Substitutions in a minibinder against an antibiotic biosynthesis monooxygenase

The target is an antibiotic biosynthesis monooxygenase from the Bacteroidota/Chlorobiota group, and the binder is a 70-residue helical miniprotein. Nothing here is assayed: every structure and every effect on binding is a model's prediction.

Target sequence: MPKPLIRIVTMTFRPECAAAFVQLFDSVSDRIRRSPGCRHLTLLRDVDHPARFTTYSVWDSQDHLDDYRATTLFETTWKETKSMFAEPPVATSYVVERSDGAITSNQPLAGT

Starting binder sequence: SPERKRRIKQELGINRRKNRPVQARYDAASAEAARNGLTPGIARRLEVLAPALSYYQQMSDLLFDLLYED

Here is the predicted structure of the unmutated complex.
């Protein structure tokens, strides 16, 4: 089985836009998670920079991520998101080289 | 412009088609290494393939940045 793709995007917003971005994310996150090949989507906020957020998403393949990025859902969401940036975003993709498991599954990170 | 966006979408399609066989070969070699250990032959195959995968990823990101620039 091909290794899943991890996509990490860090976005720094103008301070007055941080709440609006979280509202936008909440309005679309379920639809993003339902995109073909999406295994996981989490929004993180930087503890030292309260208007800096990171999306952590897991995809079945680069093709699935590319398909999502070509959708109207992505286009409209990204257009609105871009209008709120204070700095250019930074995006990188990874495959898992080593792990204890859960980071690539559809399951929430471990707690029993 | 609409024509520029159409061209970028075409380039995204070309990039995906070029990436697919390289990704498949890389994944197969990686799986072989996981089963049998990382031999020098497998390591060479991964080393040859990895720069191409990196190129196709960077190209994808560039093309999407251009597609949504406005």
């Amino acid at each position: 089985m091909p290794k899943p793709l991890i996509r990490i995007v860090t976005m720094t917003f103008r301070p007055e836009c941080a709440a609006a971005f979280v509202q936008l994310f909440d309005s679309v996150s379920d639809r993003i998670r339902r995109s073909p090949g999406c295994r996981h989507l989490t929004l993180l906020r930087d503890v030292d920079h309260p208007a800096r957020f990171t999306t952590y998403s897991v995809w079945d393949s680069q093709d699935h991520l590319d398909d999502y990025r070509a959708t109207t859902l992505f286009e409209t969401t990204w257009k609105e998101t871009k209008s709120m940036f204070a700095e250019p975003p930074v995006a990188t993709s990874y495959v898992v080289e080593r792990s204890d498991g859960a980071i690539t599954s559809n399951q929430p990170l471990a707690g029993t | 412009s609409p024509e520029r966006k159409r061209r970028i979408k075409q380039e995204l399609g070309i990039n995906r088609r070029k990436n697919r066989p390289v990704q498949a070969r890389y994944d197969a070699a990686s799986a072989e290494a996981a089963r049998n250990g990382l031999t020098p032959g497998i390591a060479r195959r991964l080393e040859v393939l990895a720069p191409a995968l990196s190129y196709y990823q960077q190209m994808s990101d560039l093309l999407f940045d251009l597609l949504y620039e406005d």

The site on the target is mainly helical, running from Gln62 to Lys82. It includes acidic Asp63, Asp66 and Asp67, basic Arg69, and aromatic Phe74 and Trp78. Strand residues such as Arg7 and Ser93 also contribute. Each variant makes one substitution in the running best, initially the starting binder.

Problem: In terms of predicted binding, is the Glu69 to Asp variant an improvement or a regression over the running best?

Solution: Neither; it performs on par and is not kept. The binder's Glu69 lies in a loop and only grazes the target's Lys82. Aspartate keeps the charge on a shorter side chain, but the variant has no reliable pose, so its contacts are uncertain.

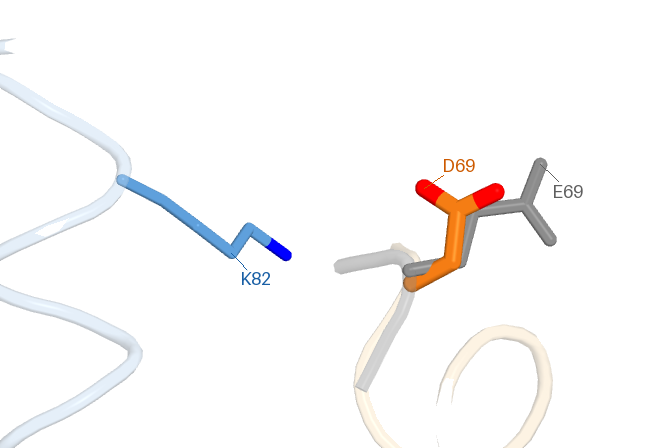
Glu69 to Asp near the target's Lys82, with the old side chain in gray, the new one in orange and target residues in blue. In every panel, a dashed line is a polar contact in that particular model; the text counts only contacts that most of the models share.

Problem: Does the Arg16 to Asp variant hold on to the target more tightly?

Solution: Seemingly not; its predicted grip loosens. Arg16, in the binder's first helix, forms salt bridges with the target's Asp63 and Asp67 and rests against Asp66. The variant cannot be placed with confidence, but a negative charge would probably be repelled by this acidic patch.

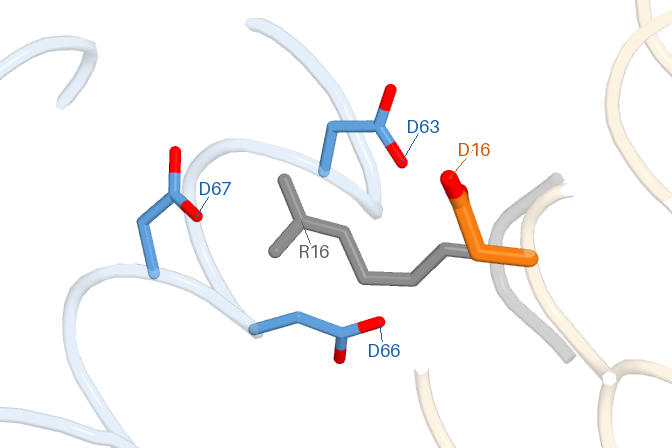
Arg16 to Asp, overlaid on the earlier pose, with the target's Asp63, Asp66 and Asp67.

Problem: Is Phe64 to Gln an upgrade?

Solution: No, a predicted downgrade. Phe64, in the binder's second helix, lies against the target's Asp66, Arg69 and Ala70. Glutamine yields no dependable pose. A flexible, polar side chain is presumably a poor stand-in for a flat, nonpolar ring on this surface.

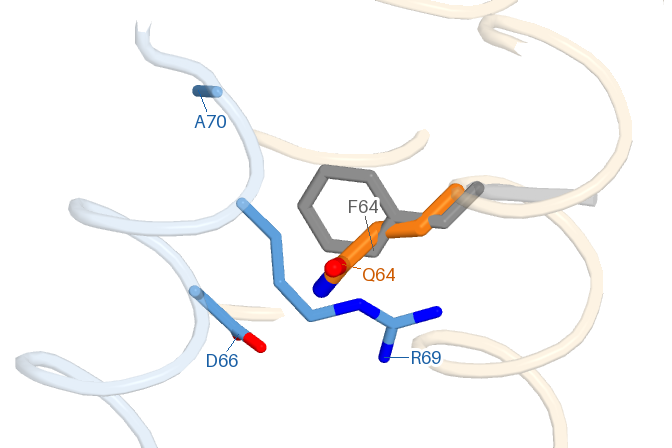
Phe64 to Gln, overlaid on the earlier pose, with the target's Asp66, Arg69 and Ala70.

Problem: Does Arg16 to Tyr make predicted binding improve or regress?

Solution: It regresses, and the pose is uncertain. Tyrosine is large and can donate a hydrogen bond, but it cannot replace the salt bridges to the target's Asp63 and Asp67. Together with the aspartate variant, this suggests that the position needs positive charge.

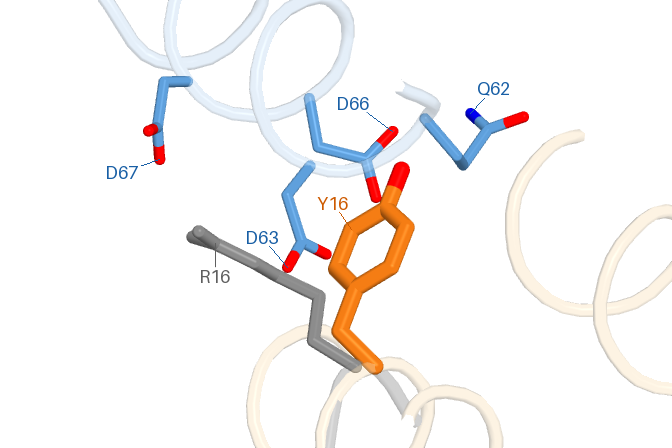
Arg16 to Tyr, overlaid on the earlier pose, with the target's Gln62, Asp63, Asp66 and Asp67.

Problem: Does the Phe64 to Met variant grip the target more firmly?

Solution: Apparently not; the modelled hold weakens. Methionine is nonpolar, yet no convincing pose emerges to show it taking the ring's place against the target's Asp66, Arg69 and Ala70. Hydrophobicity alone seems insufficient, so shape and rigidity may matter too.

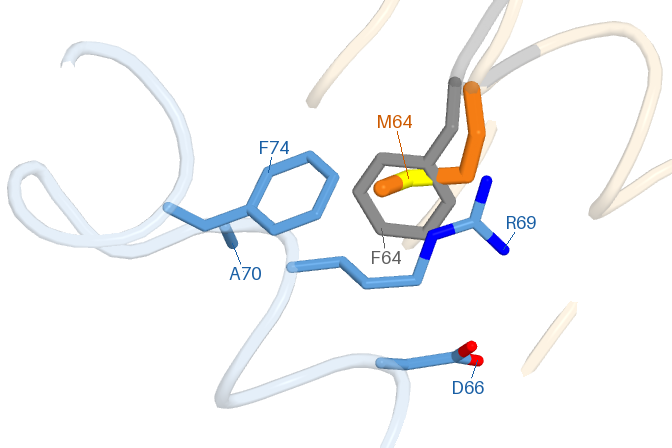
Phe64 to Met, overlaid on the earlier pose, with the target's Asp66, Arg69, Ala70 and Phe74.

Problem: Would Asp61 to Phe be an upgrade?

Solution: No, the model makes it a downgrade. Asp61, in the binder's second helix, forms salt bridges with the target's Arg7 and Arg69. The variant's placement is unresolved, but a bulky, neutral ring would likely leave those positive charges without their partner.

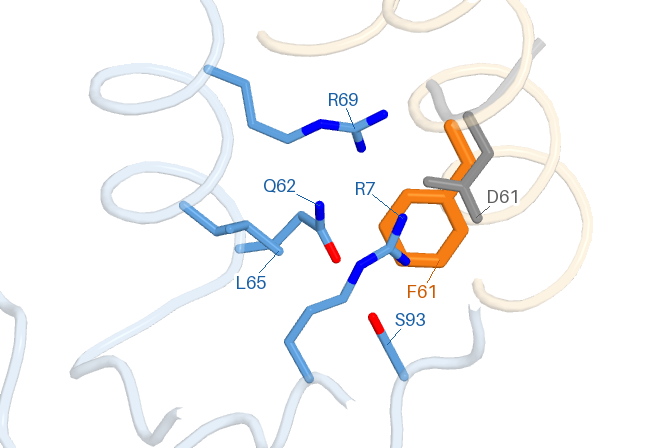
Asp61 to Phe, overlaid on the earlier pose, with the target's Arg7, Gln62, Leu65, Arg69 and Ser93.

Problem: For predicted binding, is Met59 to Arg an improvement or a regression?

Solution: An improvement, and it becomes the running best. Neither side chain at this position in the binder's second helix touches the target consistently. Elsewhere, the binder's Arg16 shifts its packing from the target's Asp66 to Asp63. The contacts do not clearly explain the gain, which may be indirect.

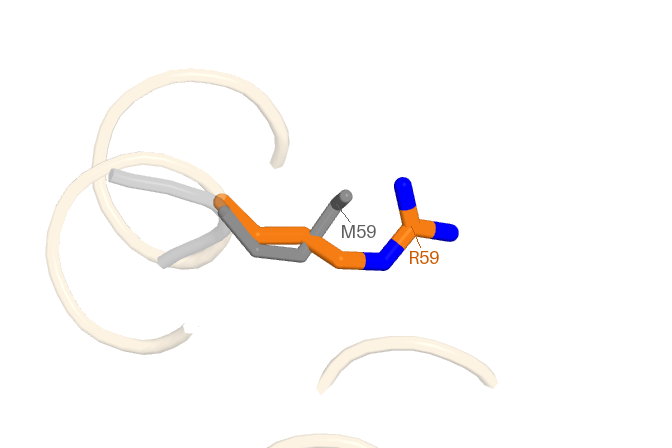
Met59 to Arg, with no target residue close enough to draw.

Problem: Does the Leu12 to Ile variant hold the target more tightly?

Solution: Seemingly yes; its predicted grip is far tighter, and Ile12 joins Arg59 in the running best. Neither leucine nor isoleucine makes lasting target contact from this spot in the first helix. However, the binder's Arg16 gains a hydrogen bond to the backbone of the target's Asp63 and packs against Asp66 again, while the binder's Ser60 gains a hydrogen bond to the target's Arg69. Isoleucine branches closer to the backbone, which may adjust how the helices sit.

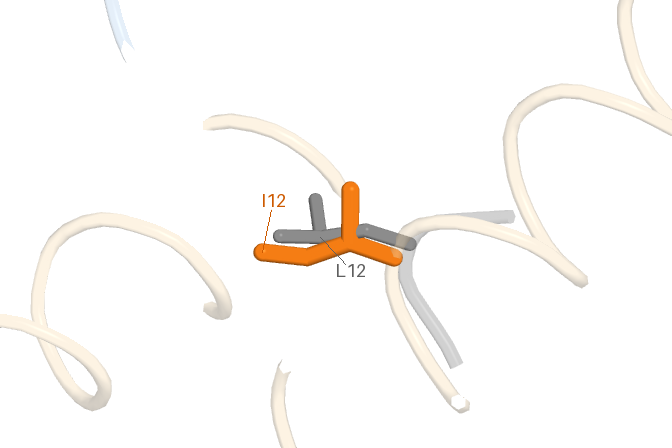
Leu12 to Ile, with no target residue within drawing range.

Problem: Is Tyr68 to His an upgrade?

Solution: No, a large predicted downgrade. Tyr68, in the binder's second helix, hydrogen bonds to the backbone of the target's Arg69, lies against Phe74 and Glu75, and bonds to Lys82 through its own backbone. Histidine keeps all of these, though the binder's Ser60 loses its bond to the target's Arg69. That only partly explains the drop; the smaller, more polar ring may also fill the space less well.

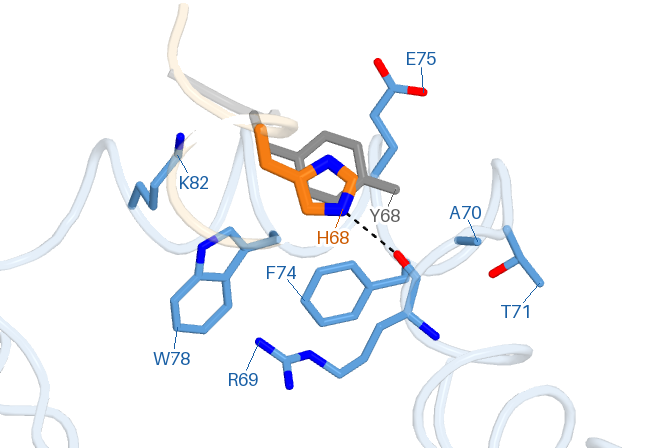
Tyr68 to His, with target residues including Arg69, Phe74, Glu75, Trp78 and Lys82.

Problem: Is the Glu69 to Asn variant predicted to be an improvement or a regression?

Solution: A regression. Where the binder's glutamate only brushes the target's Lys82, asparagine forms a hydrogen bond to it, so the contacts do not account for the result. Since aspartate performs on par in the starting binder, negative charge near this lysine may be worth more than a neutral hydrogen bond.

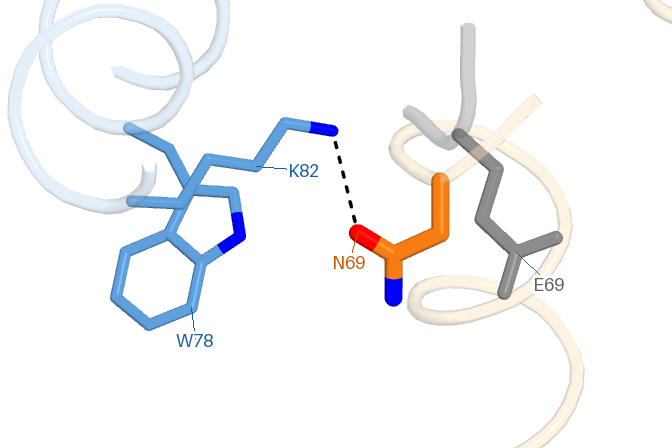
Glu69 to Asn, with the target's Trp78 and Lys82.

Problem: Does Phe64 to Arg tighten the binder's hold?

Solution: Seemingly not; the computed hold is far looser, with no trustworthy pose. Arginine could in principle pair with the target's Asp66, but it gives up the ring's nonpolar contact with that residue, Arg69 and Ala70. Its charge may also be unwelcome beside the target's Arg69.

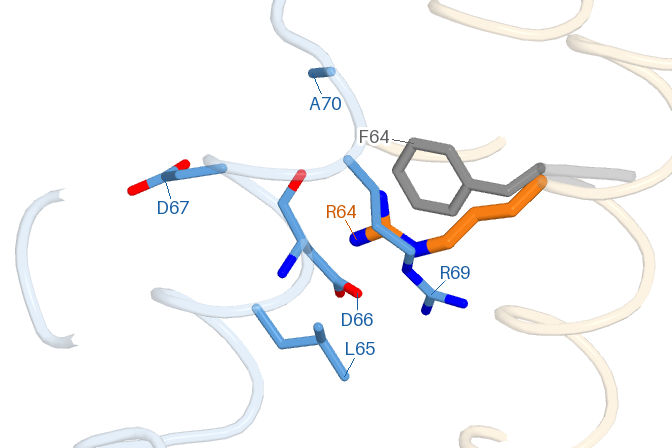
Phe64 to Arg, overlaid on the earlier pose, with the target's Leu65, Asp66, Asp67, Arg69 and Ala70.

Problem: Does Phe64 to Lys count as an upgrade?

Solution: No, it is predicted to be a steep downgrade, and the model settles on no clear placement. Like glutamine, methionine and arginine, lysine is a flexible chain, and it probably cannot reproduce the ring's fit against the target's Asp66, Arg69 and Ala70.

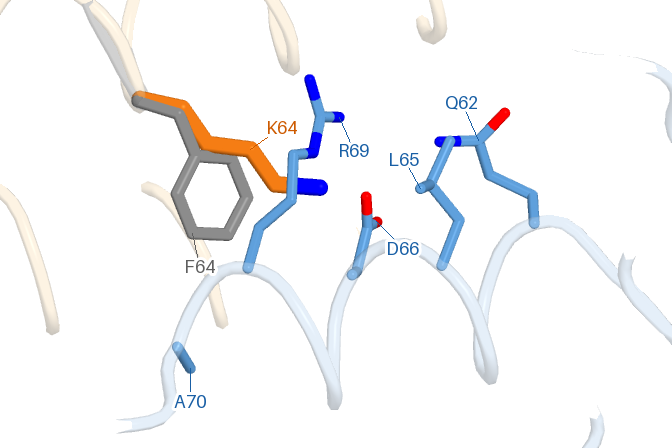
Phe64 to Lys, overlaid on the earlier pose, with the target's Gln62, Leu65, Asp66, Arg69 and Ala70.

Problem: In modelled binding, is Tyr68 to Ile an improvement or a regression?

Solution: A large regression, without a reliable pose. Isoleucine has no ring to lay against the target's Phe74 and Glu75, and no side-chain donor for the backbone of Arg69. Taken with histidine, it suggests that this position needs both tyrosine's size and its polar tip.

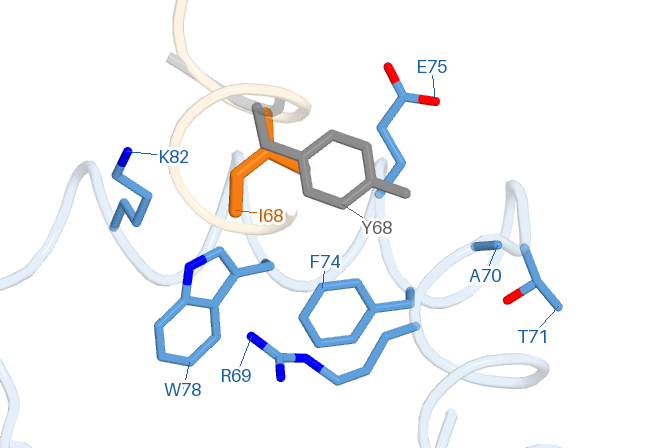
Tyr68 to Ile, with target residues including Arg69, Phe74, Glu75, Trp78 and Lys82.

Problem: Does the Gln57 to Ser variant hold on more tightly?

Solution: Seemingly yes; its predicted grip firms up, and Ser57 is carried forward. In the starting binder, Gln57 of the second helix hydrogen bonds to the target's Ser93, but in the running best it merely skims the target's Leu5 and Gln62. Serine lightly touches Gln62 and Ser93. No new bond explains the gain, though a small side chain may be easier to accommodate.

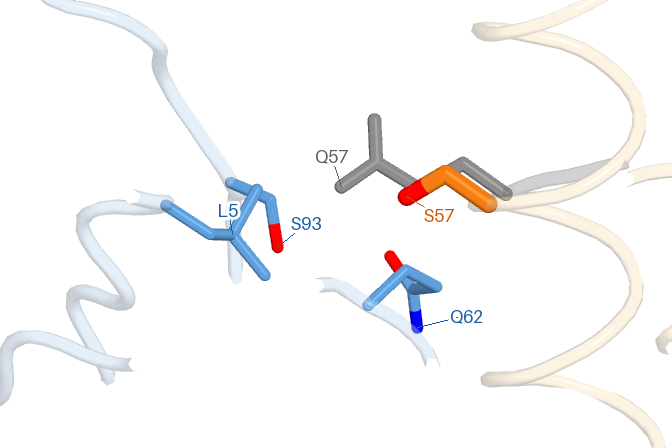
Gln57 to Ser, with the target's Leu5, Gln62 and Ser93.

Problem: Is Asn19 to His an upgrade?

Solution: No, a major downgrade in the prediction. Asn19, in the binder's first helix, only just reaches the target's Gln62, whereas histidine presses against it. The added contact does not explain the loss, although the ring could be too bulky here.

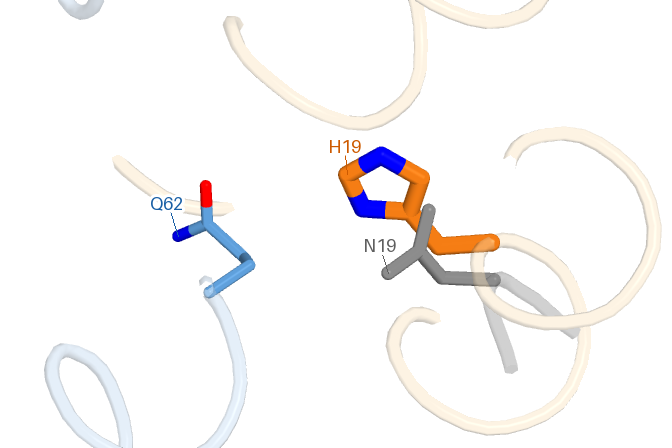
Asn19 to His, with the target's Gln62.

Problem: Does predicted binding improve or regress with Asp27 to Ile?

Solution: It regresses sharply. Asp27, in the binder's first helix, rests on the target's Pro2. Isoleucine rests on the target's Lys3 instead, and the binder's Tyr26 gains contact with the target's Val95. The cause is unclear, but losing a negative charge near that lysine may outweigh the new packing.

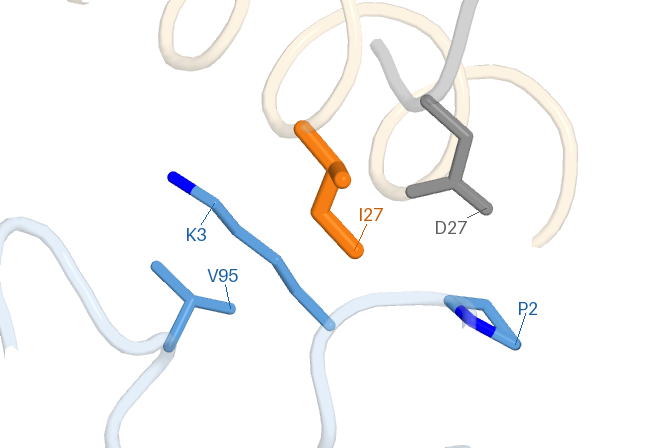
Asp27 to Ile, with the target's Pro2, Lys3 and Val95.

Problem: Does the Lys9 to Ile variant cling to the target more tightly?

Solution: Seemingly not; its predicted grip stays similar, and the running best stands. Neither residue at this position in the binder's first helix makes steady target contact, which plausibly explains why exchanging a charge for a nonpolar group matters little.

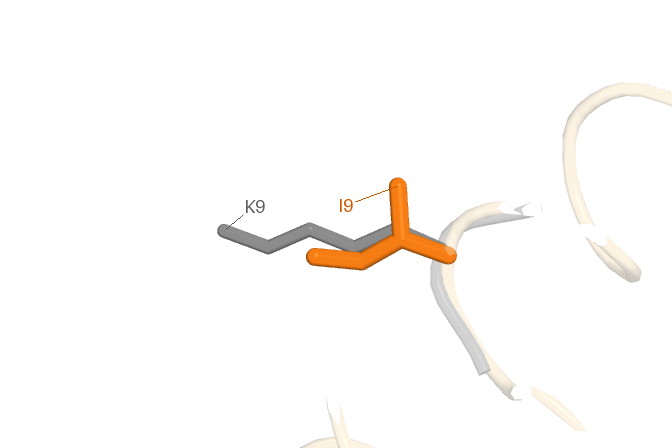
Lys9 to Ile, with no target residue near enough to show.

Problem: Is Phe64 to Tyr an upgrade?

Solution: No, a large predicted downgrade. Tyrosine still lies against the target's Arg69 and Ala70, but replaces the packing on Asp66 with a hydrogen bond to its backbone. The binder's Arg20 also stops packing against the target's Asp63. The added hydroxyl may nudge the interface out of its preferred fit.

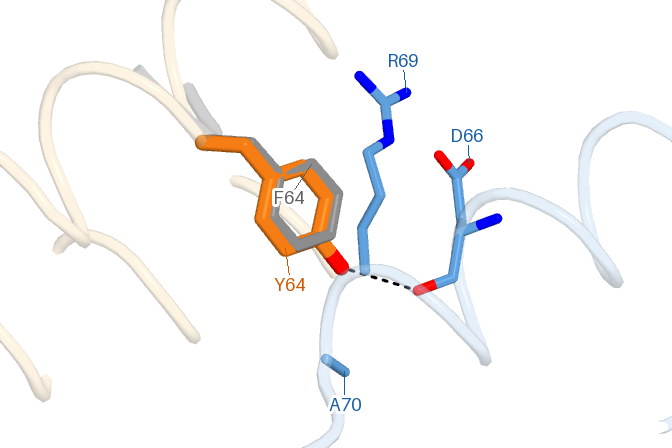
Phe64 to Tyr, with the target's Asp66, Arg69 and Ala70.

The best design overall combines Leu12 to Ile, Gln57 to Ser and Met59 to Arg. It is predicted to bind far better than the starting binder, with a confidently modelled interface.

Final binder sequence: SPERKRRIKQEIGINRRKNRPVQARYDAASAEAARNGLTPGIARRLEVLAPALSYYSQRSDLLFDLLYED

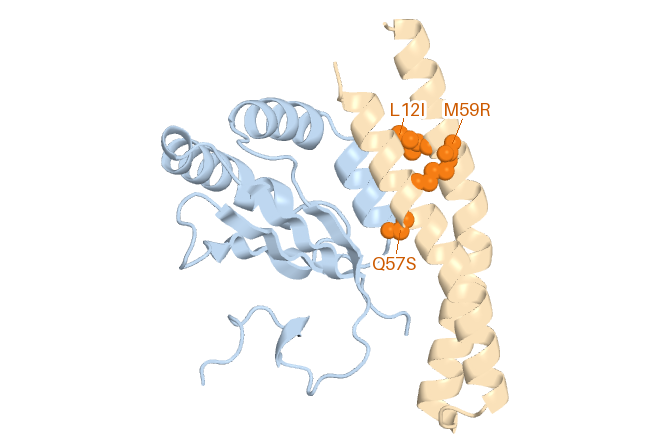
The final complex, with the target in pale blue, the binder in pale orange and the side chains that differ from the start as orange spheres.

For this target, the predictions favor matched charges alongside closely fitted rings. The binder's Arg16 supplies positive charge to the target's Asp63 and Asp67, with Arg20, never varied, also pairing with Asp63. The binder's Asp61 supplies negative charge to the target's Arg7 and Arg69, and Ser60, also never varied, offers a small hydroxyl to the target's Asp66 and Arg69. Binder position 64 prefers phenylalanine's unadorned ring against the target's Asp66, Arg69 and Ala70. Position 68 prefers tyrosine, which lies against the target's Phe74 and Glu75 and bonds to the backbone of Arg69.

Around this core, the predictions favor a small Ser57, Asn19 over a larger histidine, and acidic side chains at binder positions 27 and 69. They also favor Ile12 and Arg59, which seem to act indirectly. They argue against removing the paired charges, replacing either ring even with a close relative, or accepting a substitution merely because it adds a contact.